# Nanobody interface with a Sphingomonas I78 family peptidase inhibitor

Target, the Sphingomonas I78 family peptidase inhibitor: MTRLTPLVATGALLLVGCATLGKPAAPQPVCSADELTDYIGKPATAKLGEDIMQASGAKILQWIQPGQMVTMDFRADRLRVRLGPDNKVASANCG

Starting nanobody, numbered sequentially along the chain: DVQLQASGGGSVQAGGSLRLSCVASQNILSFNFMGWYRQVPGSQRERVALILIHSALYAGSVEGRFTISRDNAKNSIYLQMNNLKPEDSAVYYCRARNNYDYWGQGTQVTVSS

Predicted complex (target, then binder):
């Protein structure tokens, strides 16, 4: 959800008119985790990895084991999927 | 430019079944995913089911009762809804996403007790 918008939203009152109905579909971010909550609790398999990358749009998938150290960098096209001790998805976030 | 047309809604008694269909105006393999959402007046749209390359995902409230499926030759997805309950009553929308997010016009499902 990027917050790149909060301030500009106020100044855009003028464009509120008919734009929303002409189907001005906004481009989606490269990676989005918005539709991934139903993966929580699912076993981490190669097939799940392919599905979750497709659903998120991510170009890079990083599985993170319990207690695994990860870099503190940000990548807009990476999905980080954290696993529980039972090898099930605990969380999925872009970055 | 992408059209999604949902159909198959109607009225049924609790315990009944309905099958929804959504036809896309282009090859559905070009989308990252497709799915079904539903909305009751005054509430936000909620995800019911998504269909992906290898699997389907379901909201907990419908798992075991609803099945999403795909027919690539007909550019269509379907939602088989079994054991319907009054709380399943809503407008059901088809969604498809690639670099853009597309929604169909919806089809009403009404389940009476």

All structures and binding outcomes here are computer predictions, and none has been measured.

## CDR2 and CDR3 contacts

The first variant is H54W. The binder's His54, in CDR2, lies against the target's helical Lys47, Glu50 and Asp51, hydrogen bonding to Glu50 and, through its backbone, to Asp51. Predicted binding is about the same, so the starting design remains the incumbent. Tryptophan reproduces these contacts, plausibly because it too is an aromatic hydrogen bond donor.

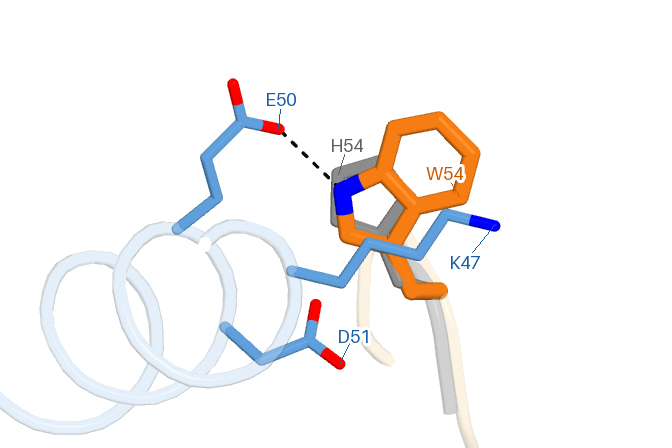
H54W beside target Lys47, Glu50 and Asp51, with the old side chain gray, the new one orange and target residues blue. Each close-up shows one of several predicted models, with close polar atoms joined by dashes; only those that persist from model to model count as bonds in the text.

N99Y replaces a CDR3 asparagine whose backbone pairs with that of the target's loop residue Gln28. The modelled interface holds level, and the swap is not kept. Tyr99 preserves the pairing, which needs no particular side chain, and reaches target Pro27 without evident benefit.

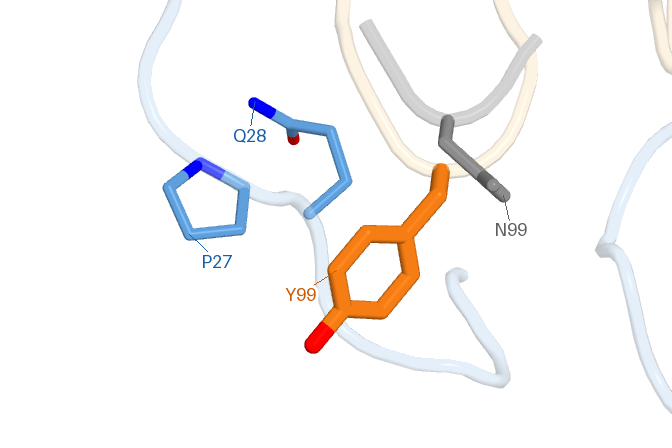
N99Y with target Pro27 and Gln28.

S55T+R97M changes both loops. The binder's Ser55 hydrogen bonds to target Asp51 through side chain and backbone, while Arg97 rests against target Gln28 and hydrogen bonds to it. The pair is expected to hurt. The model cannot place this variant reliably, and the two swaps' effects cannot be separated.

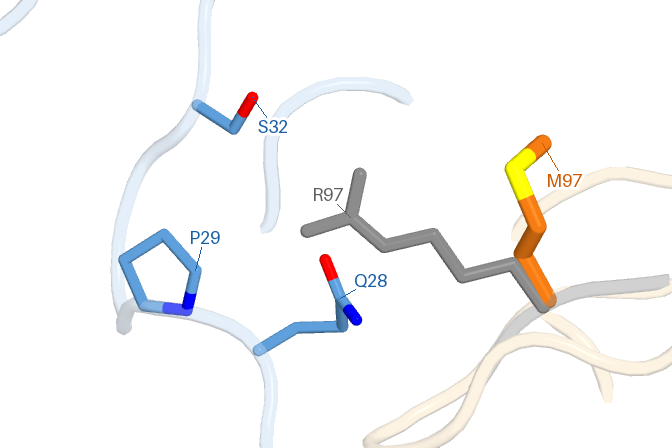
R97M, with the variant laid onto the earlier design's pose, near target Gln28, Pro29 and Ser32.

R97S alters only the arginine that meets target Gln28. This is a poorer predicted binder, with no dependable docking arrangement. Serine may be too short to reach the target's loop.

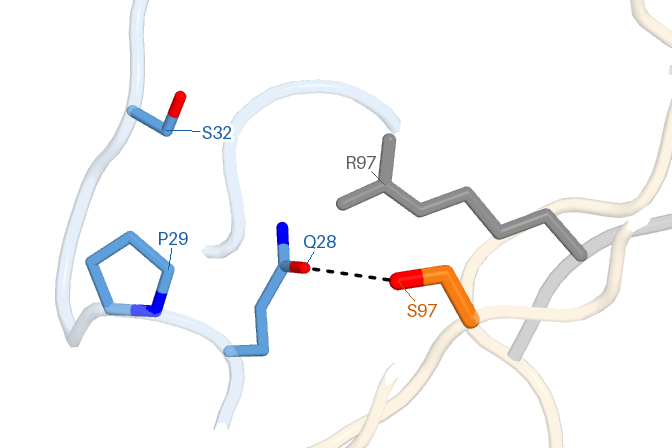
R97S near target Gln28, Pro29 and Ser32.

In L52S, the outgoing CDR2 leucine sits against the target's Asp51 and Ala55. The modelled interface deteriorates, and the binder's placement becomes uncertain. A small polar residue probably cannot supply the nonpolar cover that leucine gives this helix.

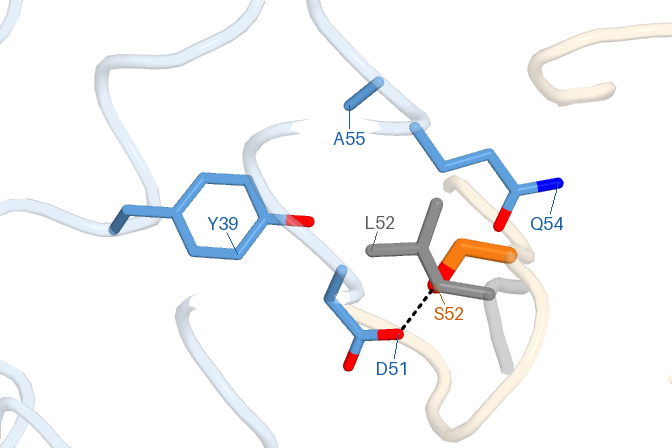
L52S near target Tyr39, Asp51, Gln54 and Ala55.

R97W puts a large aromatic in place of the arginine bonded to target Gln28. It is expected to hurt, and again no trustworthy pose emerges. Bulk alone seems insufficient, suggesting that arginine's flexible reach and charged, hydrogen bonding tip matter.

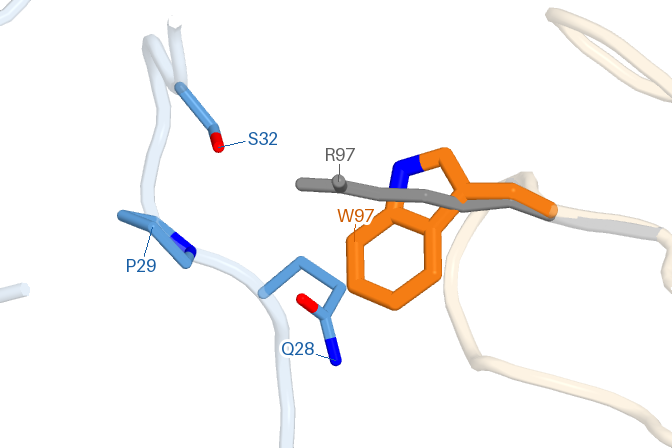
R97W, with the variant laid onto the earlier design's pose, near target Gln28, Pro29 and Ser32.

I53R swaps a CDR2 isoleucine that touches target Gln54 and makes a backbone hydrogen bond to target Asp51. The modelled interface improves, and this variant becomes the incumbent. Arg53 still lies against Gln54 and now directs its backbone bond there, while the binder's Tyr102 gains contact with target Ala25. No salt bridge appears, so the benefit may come from a polar residue letting the loop settle differently.

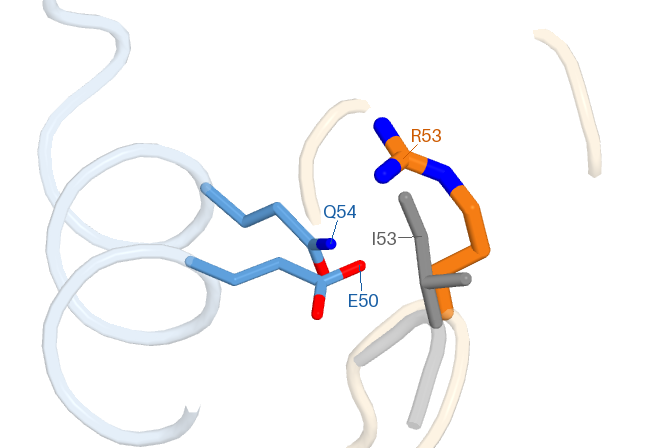
I53R, with the old binder laid onto the new pose, near target Glu50 and Gln54.

Next is D101S, at a CDR3 aspartate resting against target Gln28. The result is a better predicted binder, and the swap joins I53R in the incumbent. Ser101 keeps that contact and pairs its backbone with target Ala26. The binder's Arg95 gains a hydrogen bond to Gln28 and its Leu50 meets target Glu35, although its Arg45 nears the like-charged target Lys23. A smaller, neutral residue probably lets CDR3 lie closer along the target's loop.

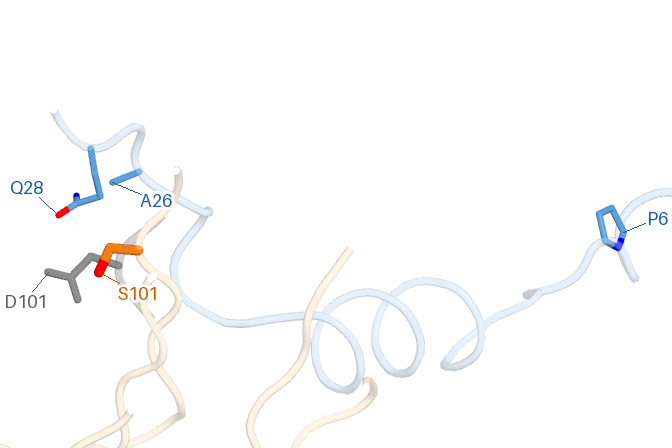
D101S with target Pro6, Ala26 and Gln28.

## The helix face and its neighbours

H54W returns on the updated incumbent, where His54 makes a backbone hydrogen bond to target Lys47. Here it gives a poorer predicted binder. Trp54 lies against target Lys47, Glu50 and Asp51 and hydrogen bonds to the two acids, as it did earlier. These contacts do not explain the decline, but the swap's effect evidently depends on the surrounding sequence.

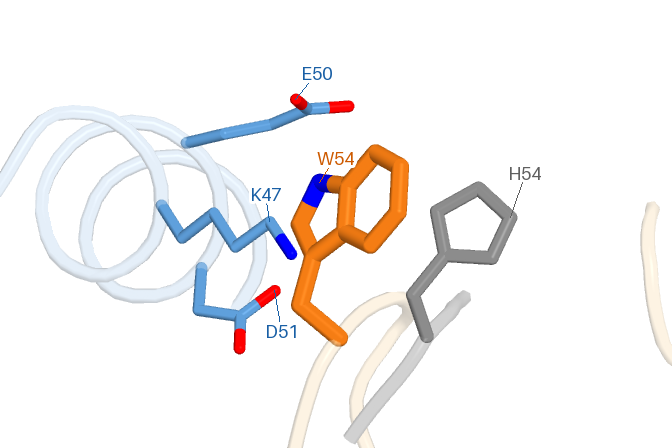
H54W with target Lys47, Glu50 and Asp51.

L57Y+Y102M changes a CDR2 leucine touching target Asp38 and Tyr39, and the CDR3 tyrosine touching target Ala25. The modelled interface deteriorates. Both replacements keep those contacts, and Tyr57 adds a hydrogen bond to target Asp51. However, the binder's Arg47 and Leu50 no longer nestle against target Glu35, and its Arg95 loses the bond to target Gln28. These losses may outweigh the gain, though neither swap can be singled out.

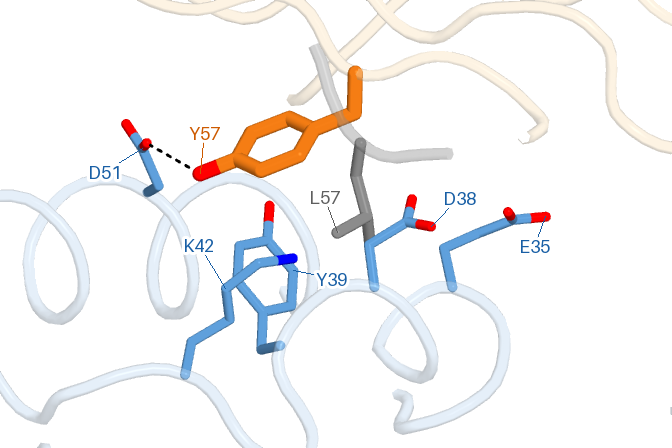
L57Y with target Glu35, Asp38, Tyr39, Lys42 and Asp51.

S55G removes the serine side chain that hydrogen bonds to target Asp51. The prediction hardly moves, and the incumbent stays. Gly55 only grazes target Lys47, so the serine's bond appears dispensable.

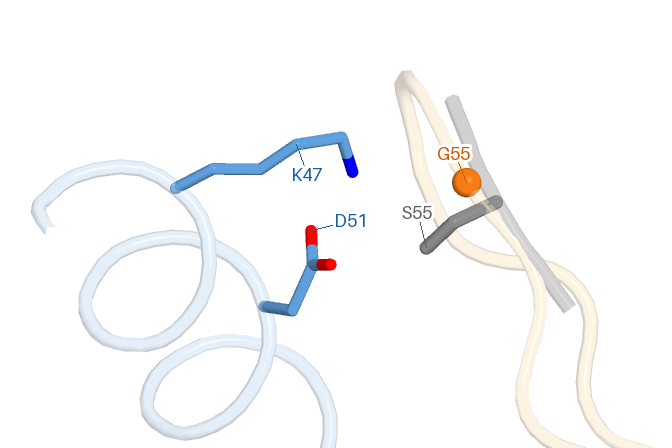
S55G with target Lys47 and Asp51.

N32L alters a CDR1 asparagine that now just brushes the target's Gln54 and Gly57. The swap is expected to help and is carried forward. Leu32 makes the same faint contacts, leaving the improvement without a clear structural explanation.

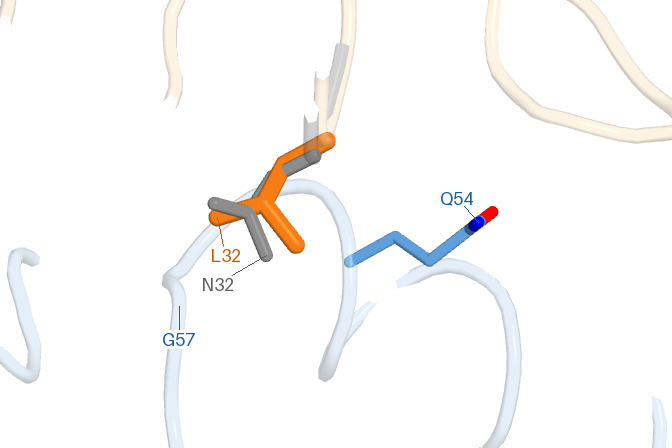
N32L with target Gln54 and Gly57.

## CDR3 and CDR1 aromatics

Y100K+Y102K replaces two CDR3 tyrosines: Tyr100 covers target Ala25, Ala26 and Pro27, and Tyr102 touches Ala25. This variant is a far poorer predicted binder. Lys100 merely skims target Gln28, and Lys102 finds no stable partner. The binder's Arg47 and Arg95 also lose hydrogen bonds to target Asp34 and Gln28, respectively, while CDR2 contacts rearrange. Flat rings likely suit this nonpolar stretch better than charged chains, but each tyrosine's share is unknown.

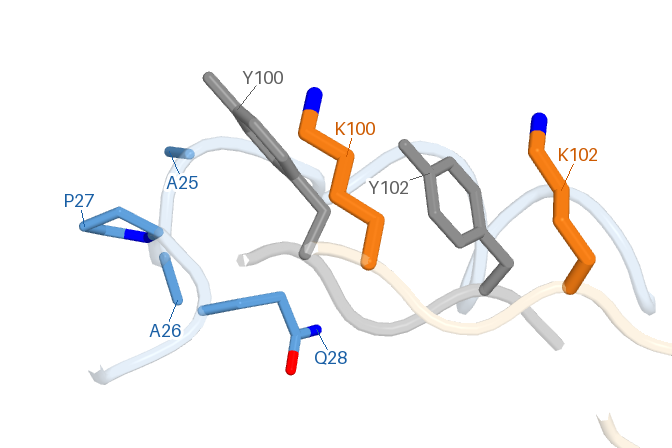
Y100K+Y102K with target Ala25, Ala26, Pro27 and Gln28.

F33L exchanges the CDR1 phenylalanine spanning target Glu35 and Ala55. The modelled interface deteriorates sharply. Leu33 reaches only Ala55, and the binder's His54 loses its backbone bond to target Lys47. Leucine is also hydrophobic, so the ring's size and shape are probably what count.

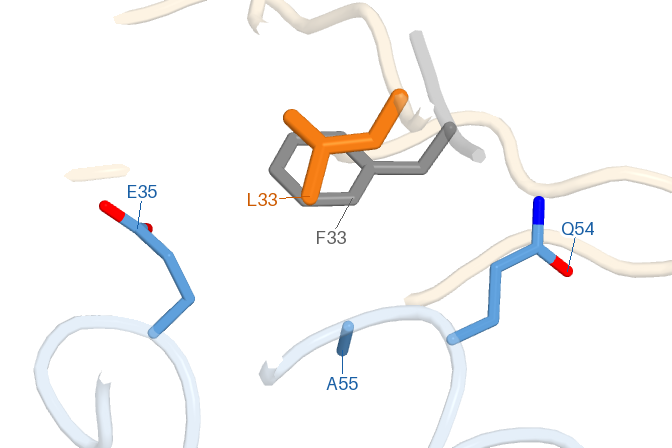
F33L with target Glu35, Gln54 and Ala55.

## Polar contacts and the CDR2 tip

S55T, now on its own, adds a methyl group to the serine bonded to target Asp51. It is expected to hurt. Thr55 touches Asp51 without hydrogen bonding, and the bond from the binder's His54 to target Lys47 disappears. Since glycine is tolerated, crowding by the branched side chain is a likelier cause than the missing bond to Asp51.

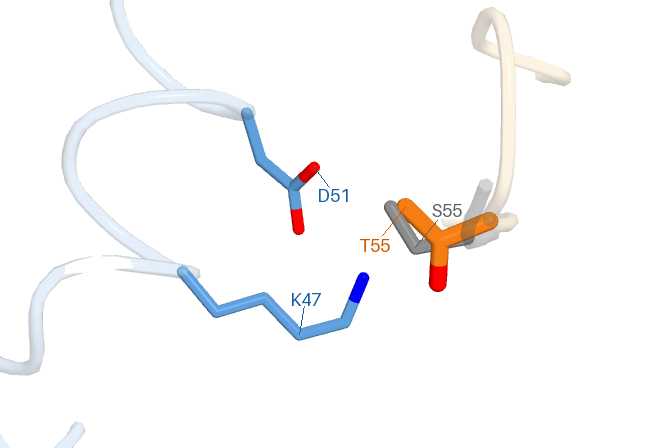
S55T with target Lys47 and Asp51.

R53S shortens the arginine whose backbone bonds to target Gln54. Predicted binding is essentially unchanged, and Arg53 stays. Serine retains that bond and adds one from its side chain. This suggests that the earlier gain over isoleucine does not require a positive charge.

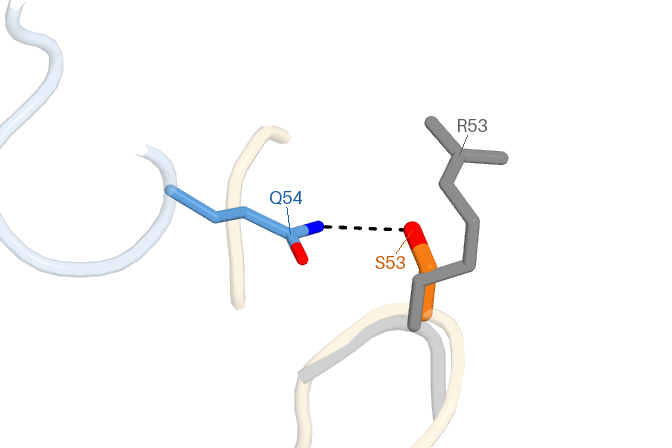
R53S with target Gln54.

R97Q tests the arginine that, in this incumbent, lies along target Gln28 and hydrogen bonds to the backbones of target Pro29 and Ser56. A much poorer predicted binder results. Gln97 touches Gln28 but makes neither bond, and the binder's Phe33, Tyr37 and Leu50 lose their close fit with target Glu35. Arginine seems to tie separate parts of the target together in a way the shorter, neutral glutamine cannot.

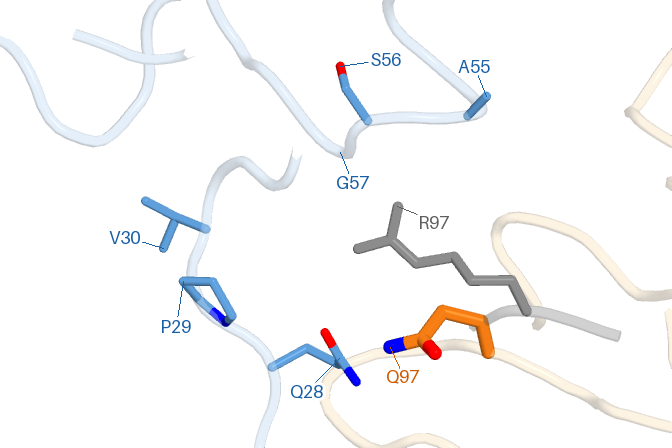
R97Q with target Gln28, Pro29, Val30, Ala55, Ser56 and Gly57.

H54W+S55G changes adjacent CDR2 residues, the histidine whose backbone bonds to target Lys47 and the serine bonded to target Asp51. The modelled interface improves, and both swaps are kept. Trp54 lies against target Lys47, Glu50 and Asp51 and hydrogen bonds to Glu50, while the backbones of binder residues 53 to 55 all bond to Asp51. The binder's Leu32 settles against target Gln54 and its Glu63 forms a salt bridge with target Lys42, though its Phe33 and Leu50 leave target Glu35.

Neither swap helps alone in earlier variants, so glycine may give the loop the freedom to seat tryptophan. Those variants also lack Leu32, which could contribute.

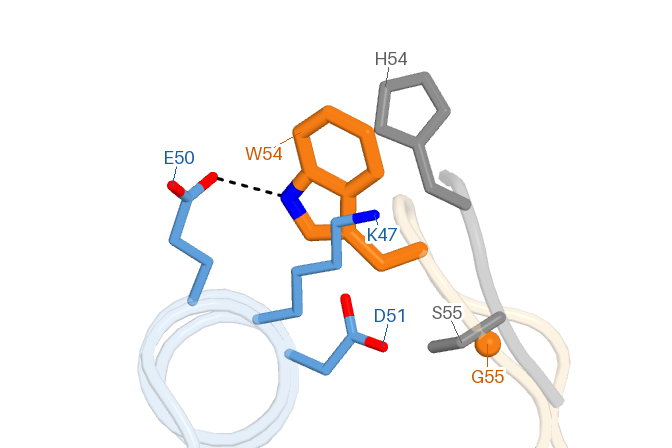
H54W+S55G with target Lys47, Glu50 and Asp51.

## The whole interface

The best design carries N32L+I53R+H54W+S55G+D101S. It is a far better predicted binder than the start, with a confidently modelled interface.

Final sequence: DVQLQASGGGSVQAGGSLRLSCVASQNILSFLFMGWYRQVPGSQRERVALILRWGALYAGSVEGRFTISRDNAKNSIYLQMNNLKPEDSAVYYCRARNNYSYWGQGTQVTVSS

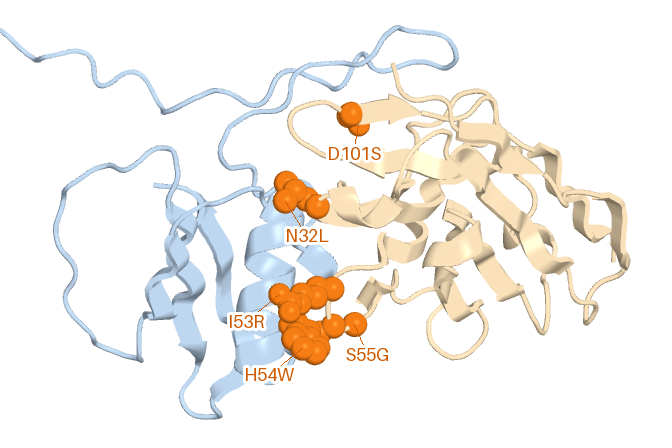
The final complex, with the target pale blue, the binder pale orange and side chains that differ from the start as orange spheres.

Along the target's Ala25 to Pro29 loop, the predictions favor a CDR3 that pairs backbones through positions 99 and 101, with a small, neutral serine at 101 and tyrosines at 100 and 102. Arg97 is preferred to every replacement tried.

On the target's Lys47 to Ala55 helix, they favor leucine at binder position 52, a polar residue at 53, and tryptophan at 54 together with glycine at 55. In CDR1, Phe33 and Leu32 are the preferred residues beside the end of this helix.

The target's acidic patch is met by the binder's Arg47, which forms salt bridges with Glu35 and Asp38, and by Arg95 and Tyr37, which bond to Glu35. These binder positions are never swapped, so their value is inferred from contacts alone. The binder's Leu57 sits alongside, against target Asp38 and Tyr39.

The predictions argue against replacing Arg97, shrinking Phe33 or Leu52, putting threonine at 55, or turning Tyr100 and Tyr102 together into lysines. They also caution against judging a swap by its added contacts, or apart from its neighbours.